Mutating a nanobody against a BON domain-containing protein

The starting design was a 118-residue nanobody that sat across two helices and their adjoining loops on a BON domain-containing protein from the Terrabacteria group. All structures and binding effects described here were computed, and none was measured.

Target sequence: MPNPRRLYTIRIAGRLGATALSAFPSMACELRGSETVLTGRLEDRSALFGVLAQIEALDLDLVELRCVGSRARSPESGHDHSPDCG

Starting nanobody: QVQLQESGGGLVQAGGSLRLSCAASGTTISKYNMGWYRQAPGKERELVAGIVHKGQPVYADSVKSRFTISRDNAKNTVYLQMNSLKPEDTAVYYCAAEGVRYSDLNYWGQGTQVTVSS

In silico complex, binder last:
């Protein structure tokens, strides 16, 4: 009965180029000043660790990881918007 | 100074293959994410394939399983093997050396024309 999907926001130091961003195909990207913000819903804990392992494999500097709680179950929230994770 | 030189472009029939090479000088390519981009007339330049500095390849969906990027650090050269070519693959192909954390630290080759006839 696990809730497999949570929204994550990941801040990475630096302005990543297209080659690096292509390594995160399930994440939406925003360049924000001198940082890159990746946002995406991940199916389970294994998917999250996969993204974190990718960040390490690409030698990137993780600044902050945030996740939205388990609201993904609320009438399956048909929302596709404005998630927070704290 | 970093210089990138592409070669291997040309005219090929649909279904054929080409292998592009990008020889680098003035730096060691393993310091960069290396990318192959293409630009068709009237279109934006798009990433086709890349190999991140630690060696992991990435591919655009439109070329997955048909194109293979590889790197030879001893020859300081990146390759793009293009198989099962389609007319839609017609473009000028560019090699780029991209800063790992900064997209504005990029070096580009002059490009090589690939034309796929139907």
């Amino acid at each position: 009965m696990p809730n497999p999907r949570r929204l994550y926001t990941i801040r990475i130091a630096g302005r990543l180029g297209a080659t690096a961003l292509s390594a995160f195909p399930s994440m939406a990207c925003e360049l924000r000043g001198s940082e890159t913000v990746l946002t995406g819903r991940l199916e389970d804990r294994s998917a999250l660790f996969g993204v974190l392992a990718q960040i390490e494999a690409l030698d990137l500097d993780l600044v902050e990881l945030r996740c939205v709680g388990s609201r993904a179950r609320s009438p399956e929230s048909g929302h596709d918007h404005s998630p927070d994770c704290g | 100074q970093v210089q990138l030189q592409e070669s291997g472009g040309g005219l090929v029939q649909a279904g054929g293959s080409l292998r592009l090479s990008c020889a680098a000088s003035g730096t060691t390519i393993s310091k960069y994410n290396m990318g192959w981009y293409r630009q068709a007339p009237g279109k934006e330049r798009e990433l086709v394939a890349g190999i991140v500095h630690k060696g992991q390849p990435v591919y655009a969906d439109s070329v997955k399983s048909r194109f293979t990027i590889s790197r030879d650090n001893a020859k300081n050269t990146v390759y793009l093997q293009m198989n099962s070519l389609k007319p839609e693959d017609t473009a000028v192909y560019y090699c780029a050396a991209e800063g790992v954390r900064y997209s504005d630290l990029n070096y580009w080759g002059q490009g090589t024309q690939v034309t796929v006839s139907s």

Numbering is sequential along each chain, without an antibody scheme. CDR3 paired backbone to backbone with target Arg15, while CDR2 lay against target Ser22, Gln54, Leu58 and Asp59. Binder Asn33 and Glu98 met target Thr19, and framework residues Tyr37 and Leu47 covered target Ala18. Every mutation was made in the nanobody, on the running best.

1. Arg101Pro/Tyr102Phe changed an arginine that hydrogen-bonded to the backbones of target Arg15 and Asp59 and salt-bridged to Asp61, and a tyrosine resting on target Gly14. The predicted loss was large, and no reliable pose emerged. Proline lacks both an amide hydrogen and arginine's reach, which may have undone the CDR3 pairing, though its effect was not isolated.

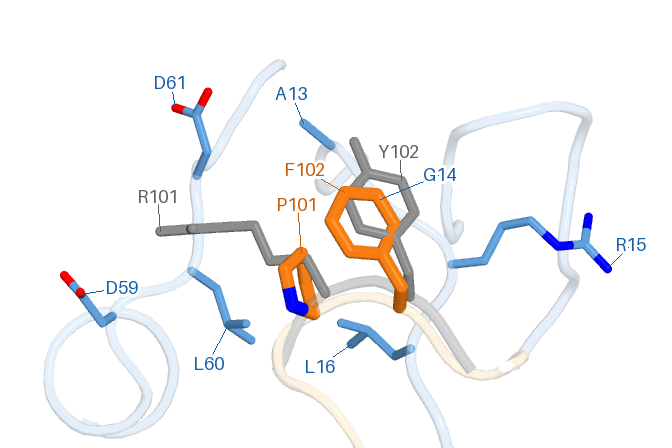
Arg101Pro/Tyr102Phe near target Gly14, Arg15, Asp59 and Asp61, with old side chains gray, new ones orange and target residues blue. Here and below, any dashes link polar atoms that lie close in one sampled model; only those that persist from model to model count as bonds in the text.

2. Val58Phe/Val100Ile enlarged one valine lying on target Ser22 and another grazing target Leu16, Leu58 and Leu60. The prediction hardly moved, and the starting design stayed. Phe58 also reached target Ala23, while Ile100 remained peripheral.

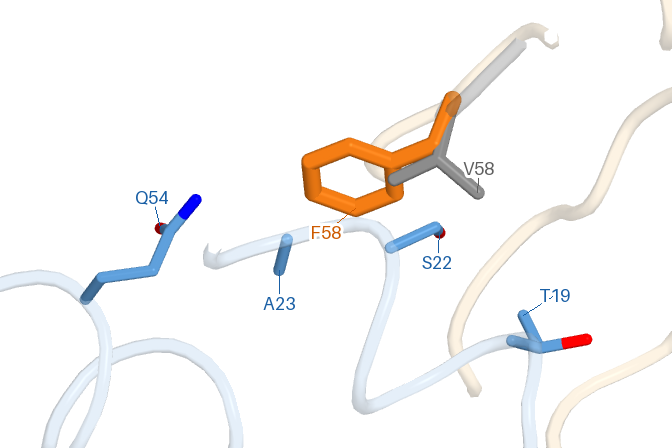
Val58Phe beside target Ser22 and Ala23.

3. Val52Leu/Arg101Tyr altered the valine against target Leu58 and the arginine linking target Arg15, Asp59 and Asp61. A predicted gain made this the running best. Leu52 spanned target Thr19 and Leu58, and binder Tyr37 gained a hydrogen bond to Thr19. Tyr101 kept both bonds to the target backbone, trading the salt bridge for packing against Leu60. Fuller hydrophobic contact probably helped.

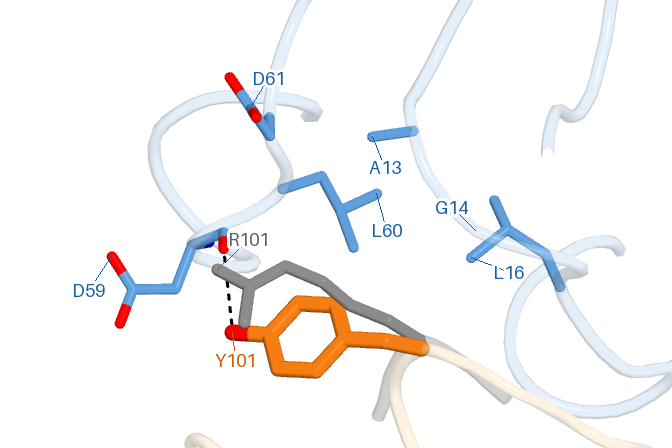
Arg101Tyr beside target Asp59, Leu60 and Asp61.

4. Gly35Leu/Asp104Ile replaced a glycine just within reach of target Thr19 and an aspartate salt-bridged to target Arg15. This brought a large predicted loss, with no dependable placement of the nanobody. Crowding near Thr19, removal of the charge pair, or both could account for it.

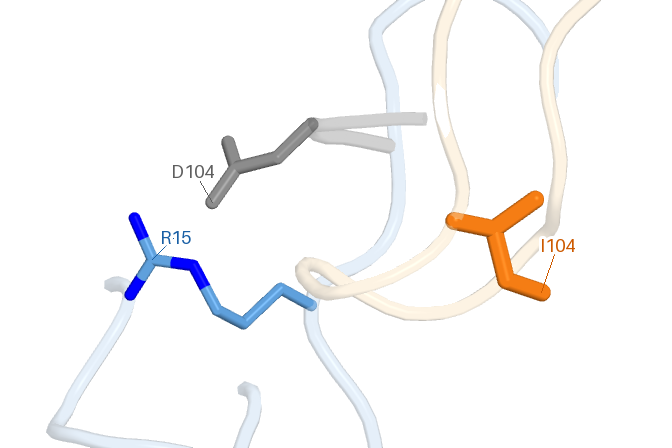
Asp104Ile near target Arg15, laid onto the earlier design's pose.

5. Leu52Asn/Ser103Asp changed the leucine spanning target Thr19 and Leu58 and a serine bonded twice to target Arg15's backbone. A large predicted loss followed, and the pose was uncertain. Either a polar amide on the hydrophobic patch or a carboxylate near the target backbone could have been costly.

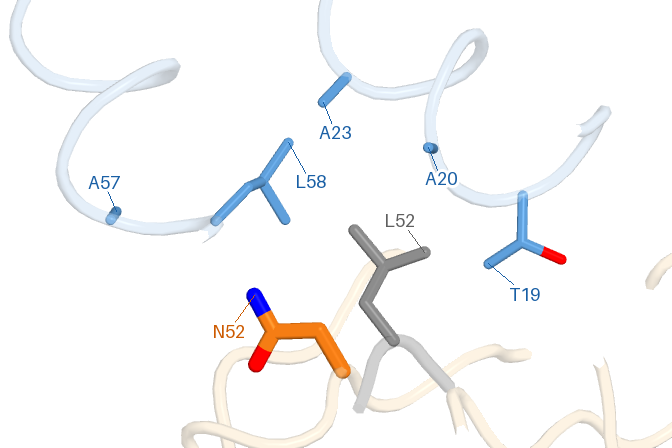
Leu52Asn among target Thr19, Ala20 and Leu58.

6. Gly50Asp/Ser103Thr altered a glycine skirting target Thr19 and the same serine at target Arg15. The mutant suffered a large predicted loss. With no trustworthy pose, a buried charge at 50 or awkward branching at 103 remained conjecture.

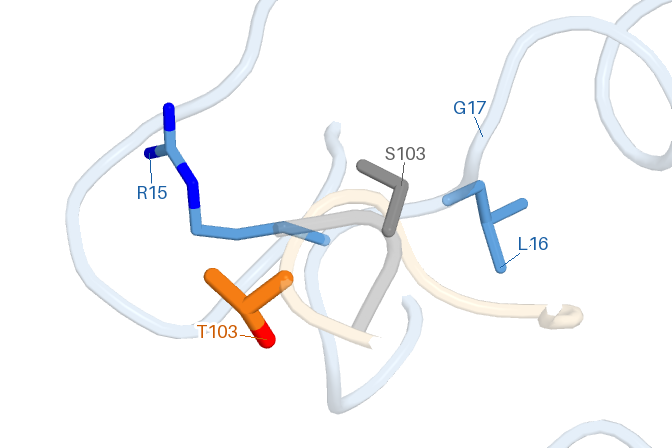
Ser103Thr beside target Arg15, Leu16 and Gly17.

7. Ser103Ala removed the hydroxyl that bonded to target Arg15's backbone. The predicted gain was large, and alanine was carried forward. The main-chain pairing survived, and binder Asp104 now packed against Arg15. The hydroxyl may have cost more to strip of water than its hydrogen bond repaid.

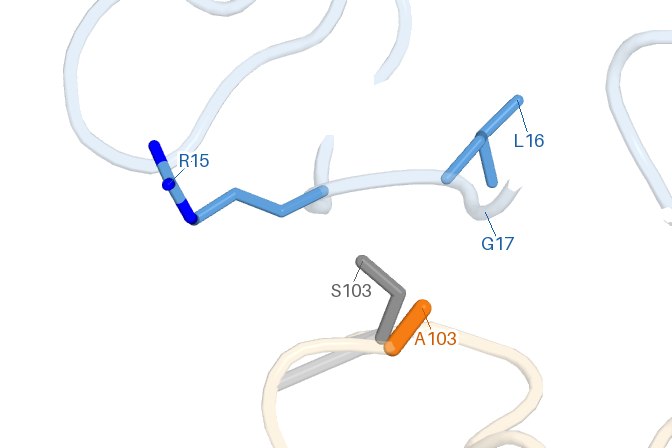
Ser103Ala beside target Arg15, Leu16 and Gly17.

8. Tyr101Ser/Asp104Thr replaced the tyrosine contacting target Arg15, Asp59 and Leu60 and the aspartate paired with Arg15. The result was a large predicted loss, without a credible pose. Serine probably could not reach Leu60, and threonine offered no charge, but their shares could not be separated.

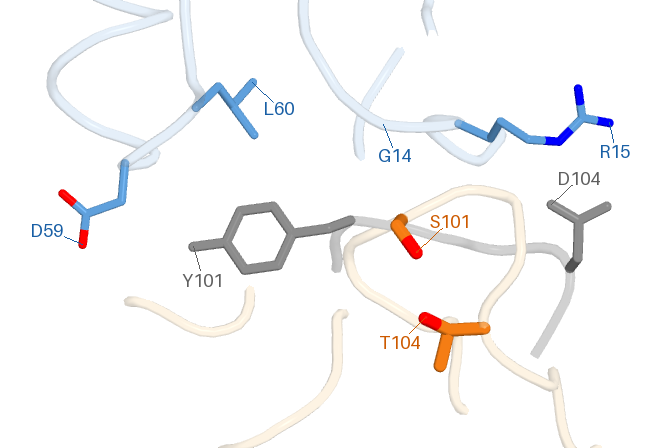
Tyr101Ser/Asp104Thr near target Arg15, Asp59 and Leu60, laid onto the earlier design's pose.

9. Val58Thr/Tyr102Asn changed a valine now lying on target Ser22 and Ala23 and a tyrosine against target Gly14 and Arg15. The pair gave a predicted gain, and both were kept. Thr58 preserved the packing and added a hydrogen bond to Ser22, plausibly because it offers a hydroxyl within valine's shape. Binder His53 and Gln56 gained bonds to target Leu58's backbone and Gln54, respectively. Asn102 only brushed Arg15, and binder Asp104 lost its packing there.

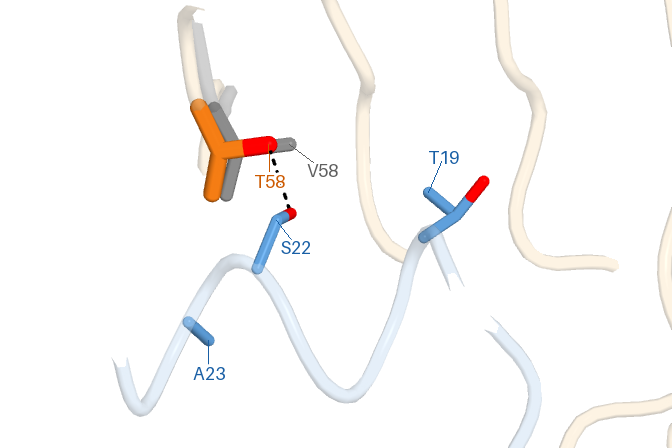
Val58Thr beside target Thr19, Ser22 and Ala23.

10. Lys54Arg exchanged a lysine that lay on target Leu58 and salt-bridged to Asp59. Predicted binding was about the same, so lysine stayed. Arginine kept the bridge, while binder His53 switched its hydrogen bond to Asp59. Either positive side chain apparently served.

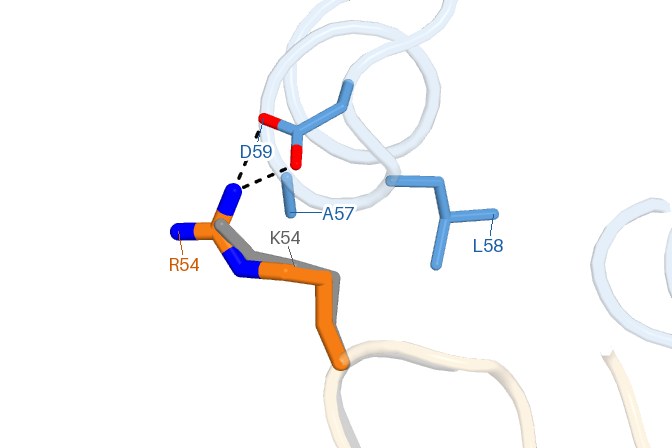
Lys54Arg near target Leu58 and Asp59.

11. Tyr101Arg restored the original residue where tyrosine bonded to target Arg15 and Asp59 and leaned on Leu60. The prediction was level, and tyrosine remained. Arginine kept the backbone bonds and regained target Asp61, while binder Glu98 added contacts around target Thr19. This suggests that Leu52 drove the third mutant's gain, although the background differed.

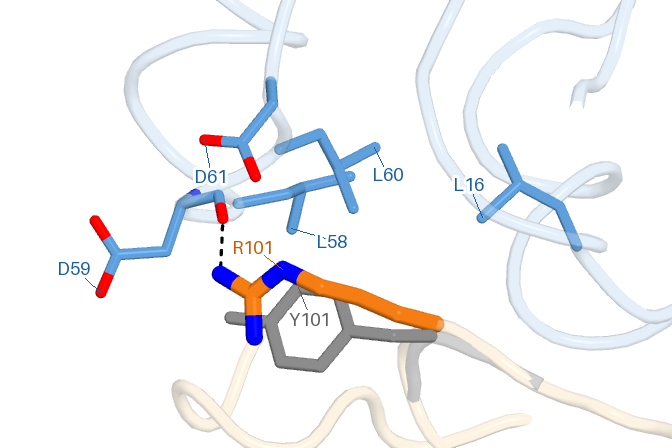
Tyr101Arg beside target Asp59, Leu60 and Asp61.

12. Ala103His put a ring where alanine made only its main-chain bond to target Arg15. It produced a predicted loss. Histidine kept that bond and packed against target Arg15, Leu16, Gly17 and Leu31, so the added contact probably came with strain or the cost of burying a polar group.

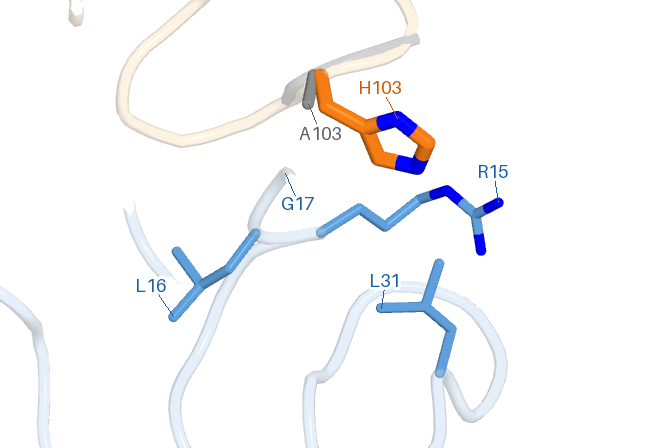
Ala103His among target Arg15, Leu16, Gly17 and Leu31.

13. Asn33Asp/Gly35Leu changed two neighbours of target Thr19, the first packed against it and the second scarcely touching. There was a large predicted loss. Leu35 now pressed on Thr19 and Asp33 made little contact, while binder Tyr37 and Glu98 each lost a hydrogen bond to that threonine. Added bulk or charge seems to have disturbed its polar surroundings.

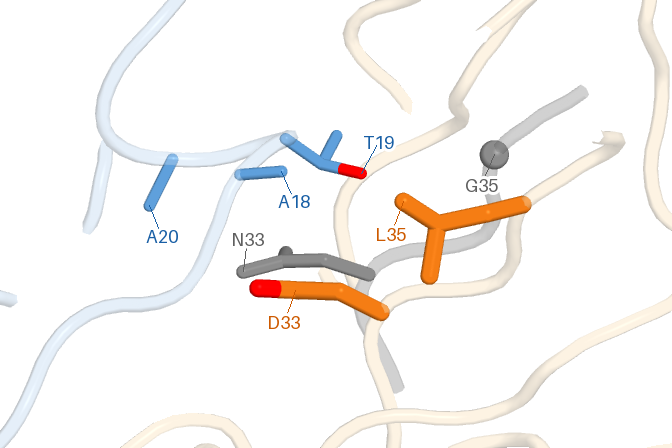
Asn33Asp/Gly35Leu around target Ala18, Thr19 and Ala20.

14. Gln56Ile replaced the glutamine hydrogen-bonded to target Gln54. Neither gain nor loss was predicted, and the running best stood. Isoleucine settled against target Ala57 and Leu58, and binder Glu98 gained contacts, perhaps offsetting the missing bond.

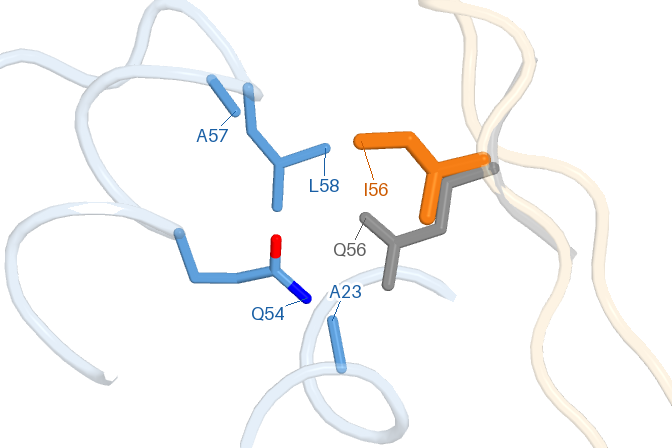
Gln56Ile near target Gln54, Ala57 and Leu58.

15. Glu98Asp/Asn102Thr shortened the glutamate bonded to target Thr19's backbone and side chain, and changed the asparagine brushing target Arg15. The predicted loss was large. Asp98 made neither bond, binder Tyr37 and His53 lost theirs too, and Thr102 stayed marginal. Insufficient reach at 98 was the likelier cause, though it was not tested alone.

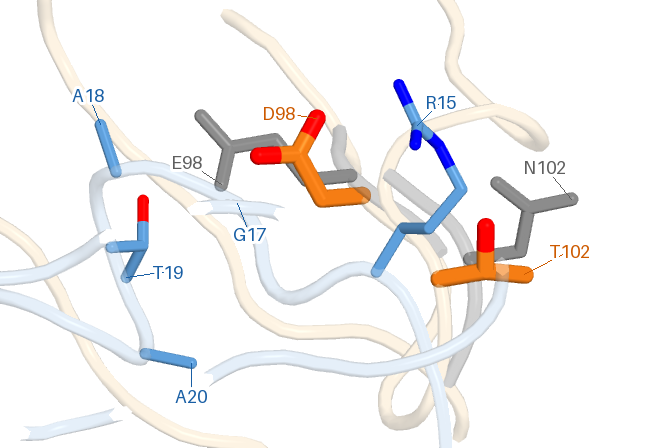
Glu98Asp/Asn102Thr near target Arg15, Gly17 and Thr19.

16. Pro57Thr/Tyr101Arg changed a proline with no lasting target contact and the tyrosine at target Arg15, Asp59 and Leu60. Predicted binding held steady, and neither mutation was kept. Thr57 stayed off the target. Arg101 salt-bridged to both Asp59 and Asp61, but binder Glu98 exchanged its bond to target Thr19's side chain for other contacts.

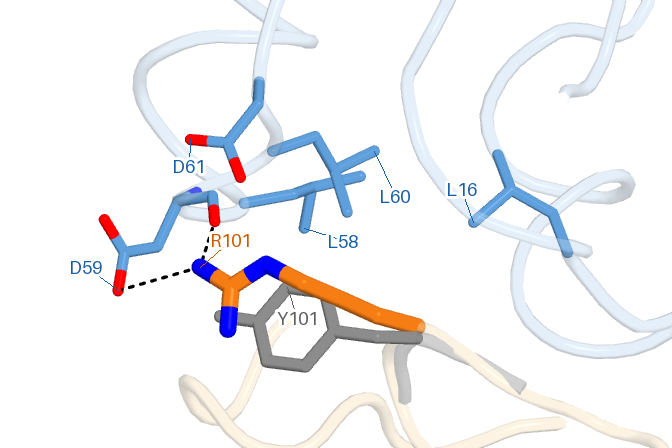
Tyr101Arg near target Asp59, Leu60 and Asp61.

17. Thr58Ser took the methyl from a threonine that bonded to target Ser22 and packed against Ser22 and Ala23. A predicted loss resulted. Serine held the hydrogen bond but lost the packing, suggesting that a hydroxyl alone was not enough.

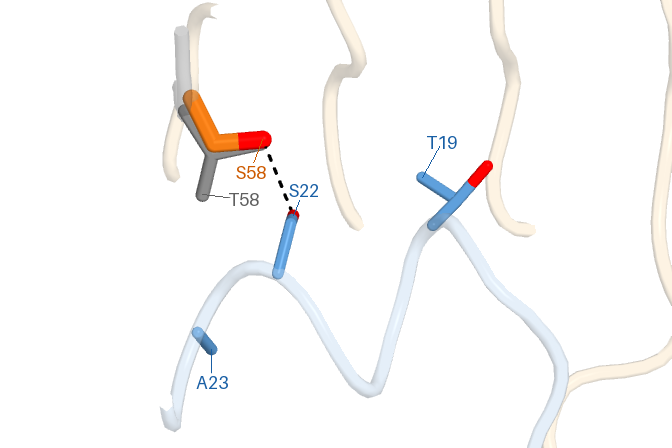
Thr58Ser beside target Ser22 and Ala23.

18. Met34Ser/Thr58Ser altered a methionine at the fringe of target Thr19 and the same threonine on target Ser22 and Ala23. This too gave a predicted loss. Ser34 remained marginal, Ser58 again kept only its hydrogen bond, and binder Glu98 shifted its contacts. The missing methyl may have been enough to explain the outcome.

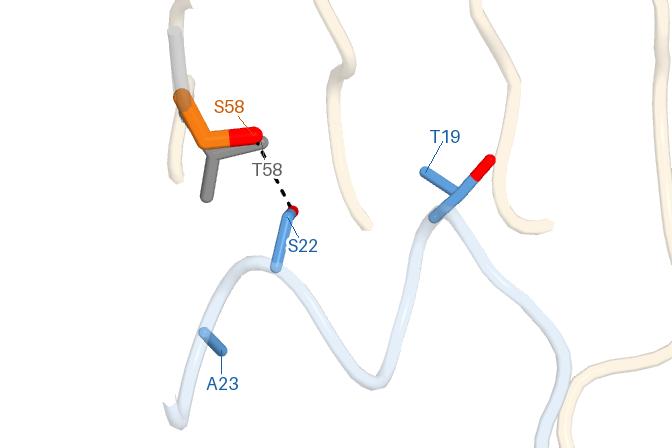
Thr58Ser near target Thr19, Ser22 and Ala23.

The ninth mutant was the best overall. It carried Val52Leu/Val58Thr/Arg101Tyr/Tyr102Asn/Ser103Ala and showed a large predicted gain over the start, with a confidently modelled interface.

Final nanobody: QVQLQESGGGLVQAGGSLRLSCAASGTTISKYNMGWYRQAPGKERELVAGILHKGQPTYADSVKSRFTISRDNAKNTVYLQMNSLKPEDTAVYYCAAEGVYNADLNYWGQGTQVTVSS

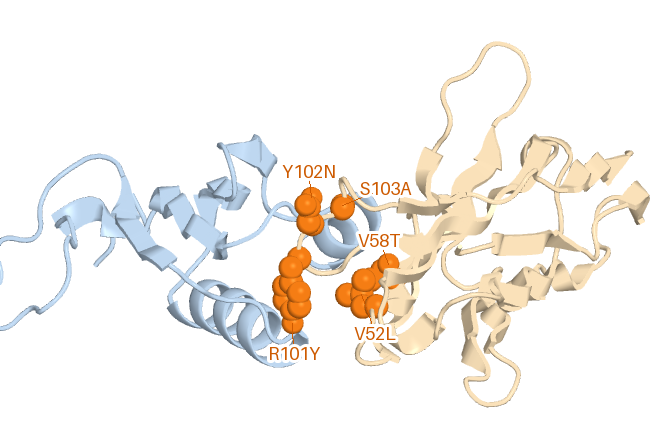
The final complex, with the target pale blue, the binder pale orange and side chains that differ from the start as orange spheres.

Against this target, the predictions favor a CDR3 whose backbone pairs with target Arg15 at binder positions 101 and 103. Position 101 suits a long side chain, tyrosine or arginine, that reaches the backbone of target Asp59. Position 103 does best with a small, nonpolar alanine, the clearest single gain. Around target Thr19, the favored arrangement has binder Glu98 and Tyr37 supplying hydrogen bonds, Asn33 packing alongside, and a hydrophobic Leu52 bridging to target Leu58. Threonine at binder 58 offers both packing and a hydrogen bond at target Ser22. Complementary charges complete the interface, with binder Asp104 facing target Arg15 and lysine or arginine at binder 54 facing target Asp59.

The predictions disfavor histidine at binder 103 and serine at 58. On the weaker evidence of paired mutations, they also argue against bulk or charge at binder glycines 35 and 50, aspartate at 33, 98 or 103, threonine at 103, asparagine at 52, proline or serine at 101, and removal of the charge at 104. Extra contacts alone did not ensure a predicted gain, and the favored designs combined close packing with intact hydrogen bonds to target Thr19 and the main-chain pairing at Arg15.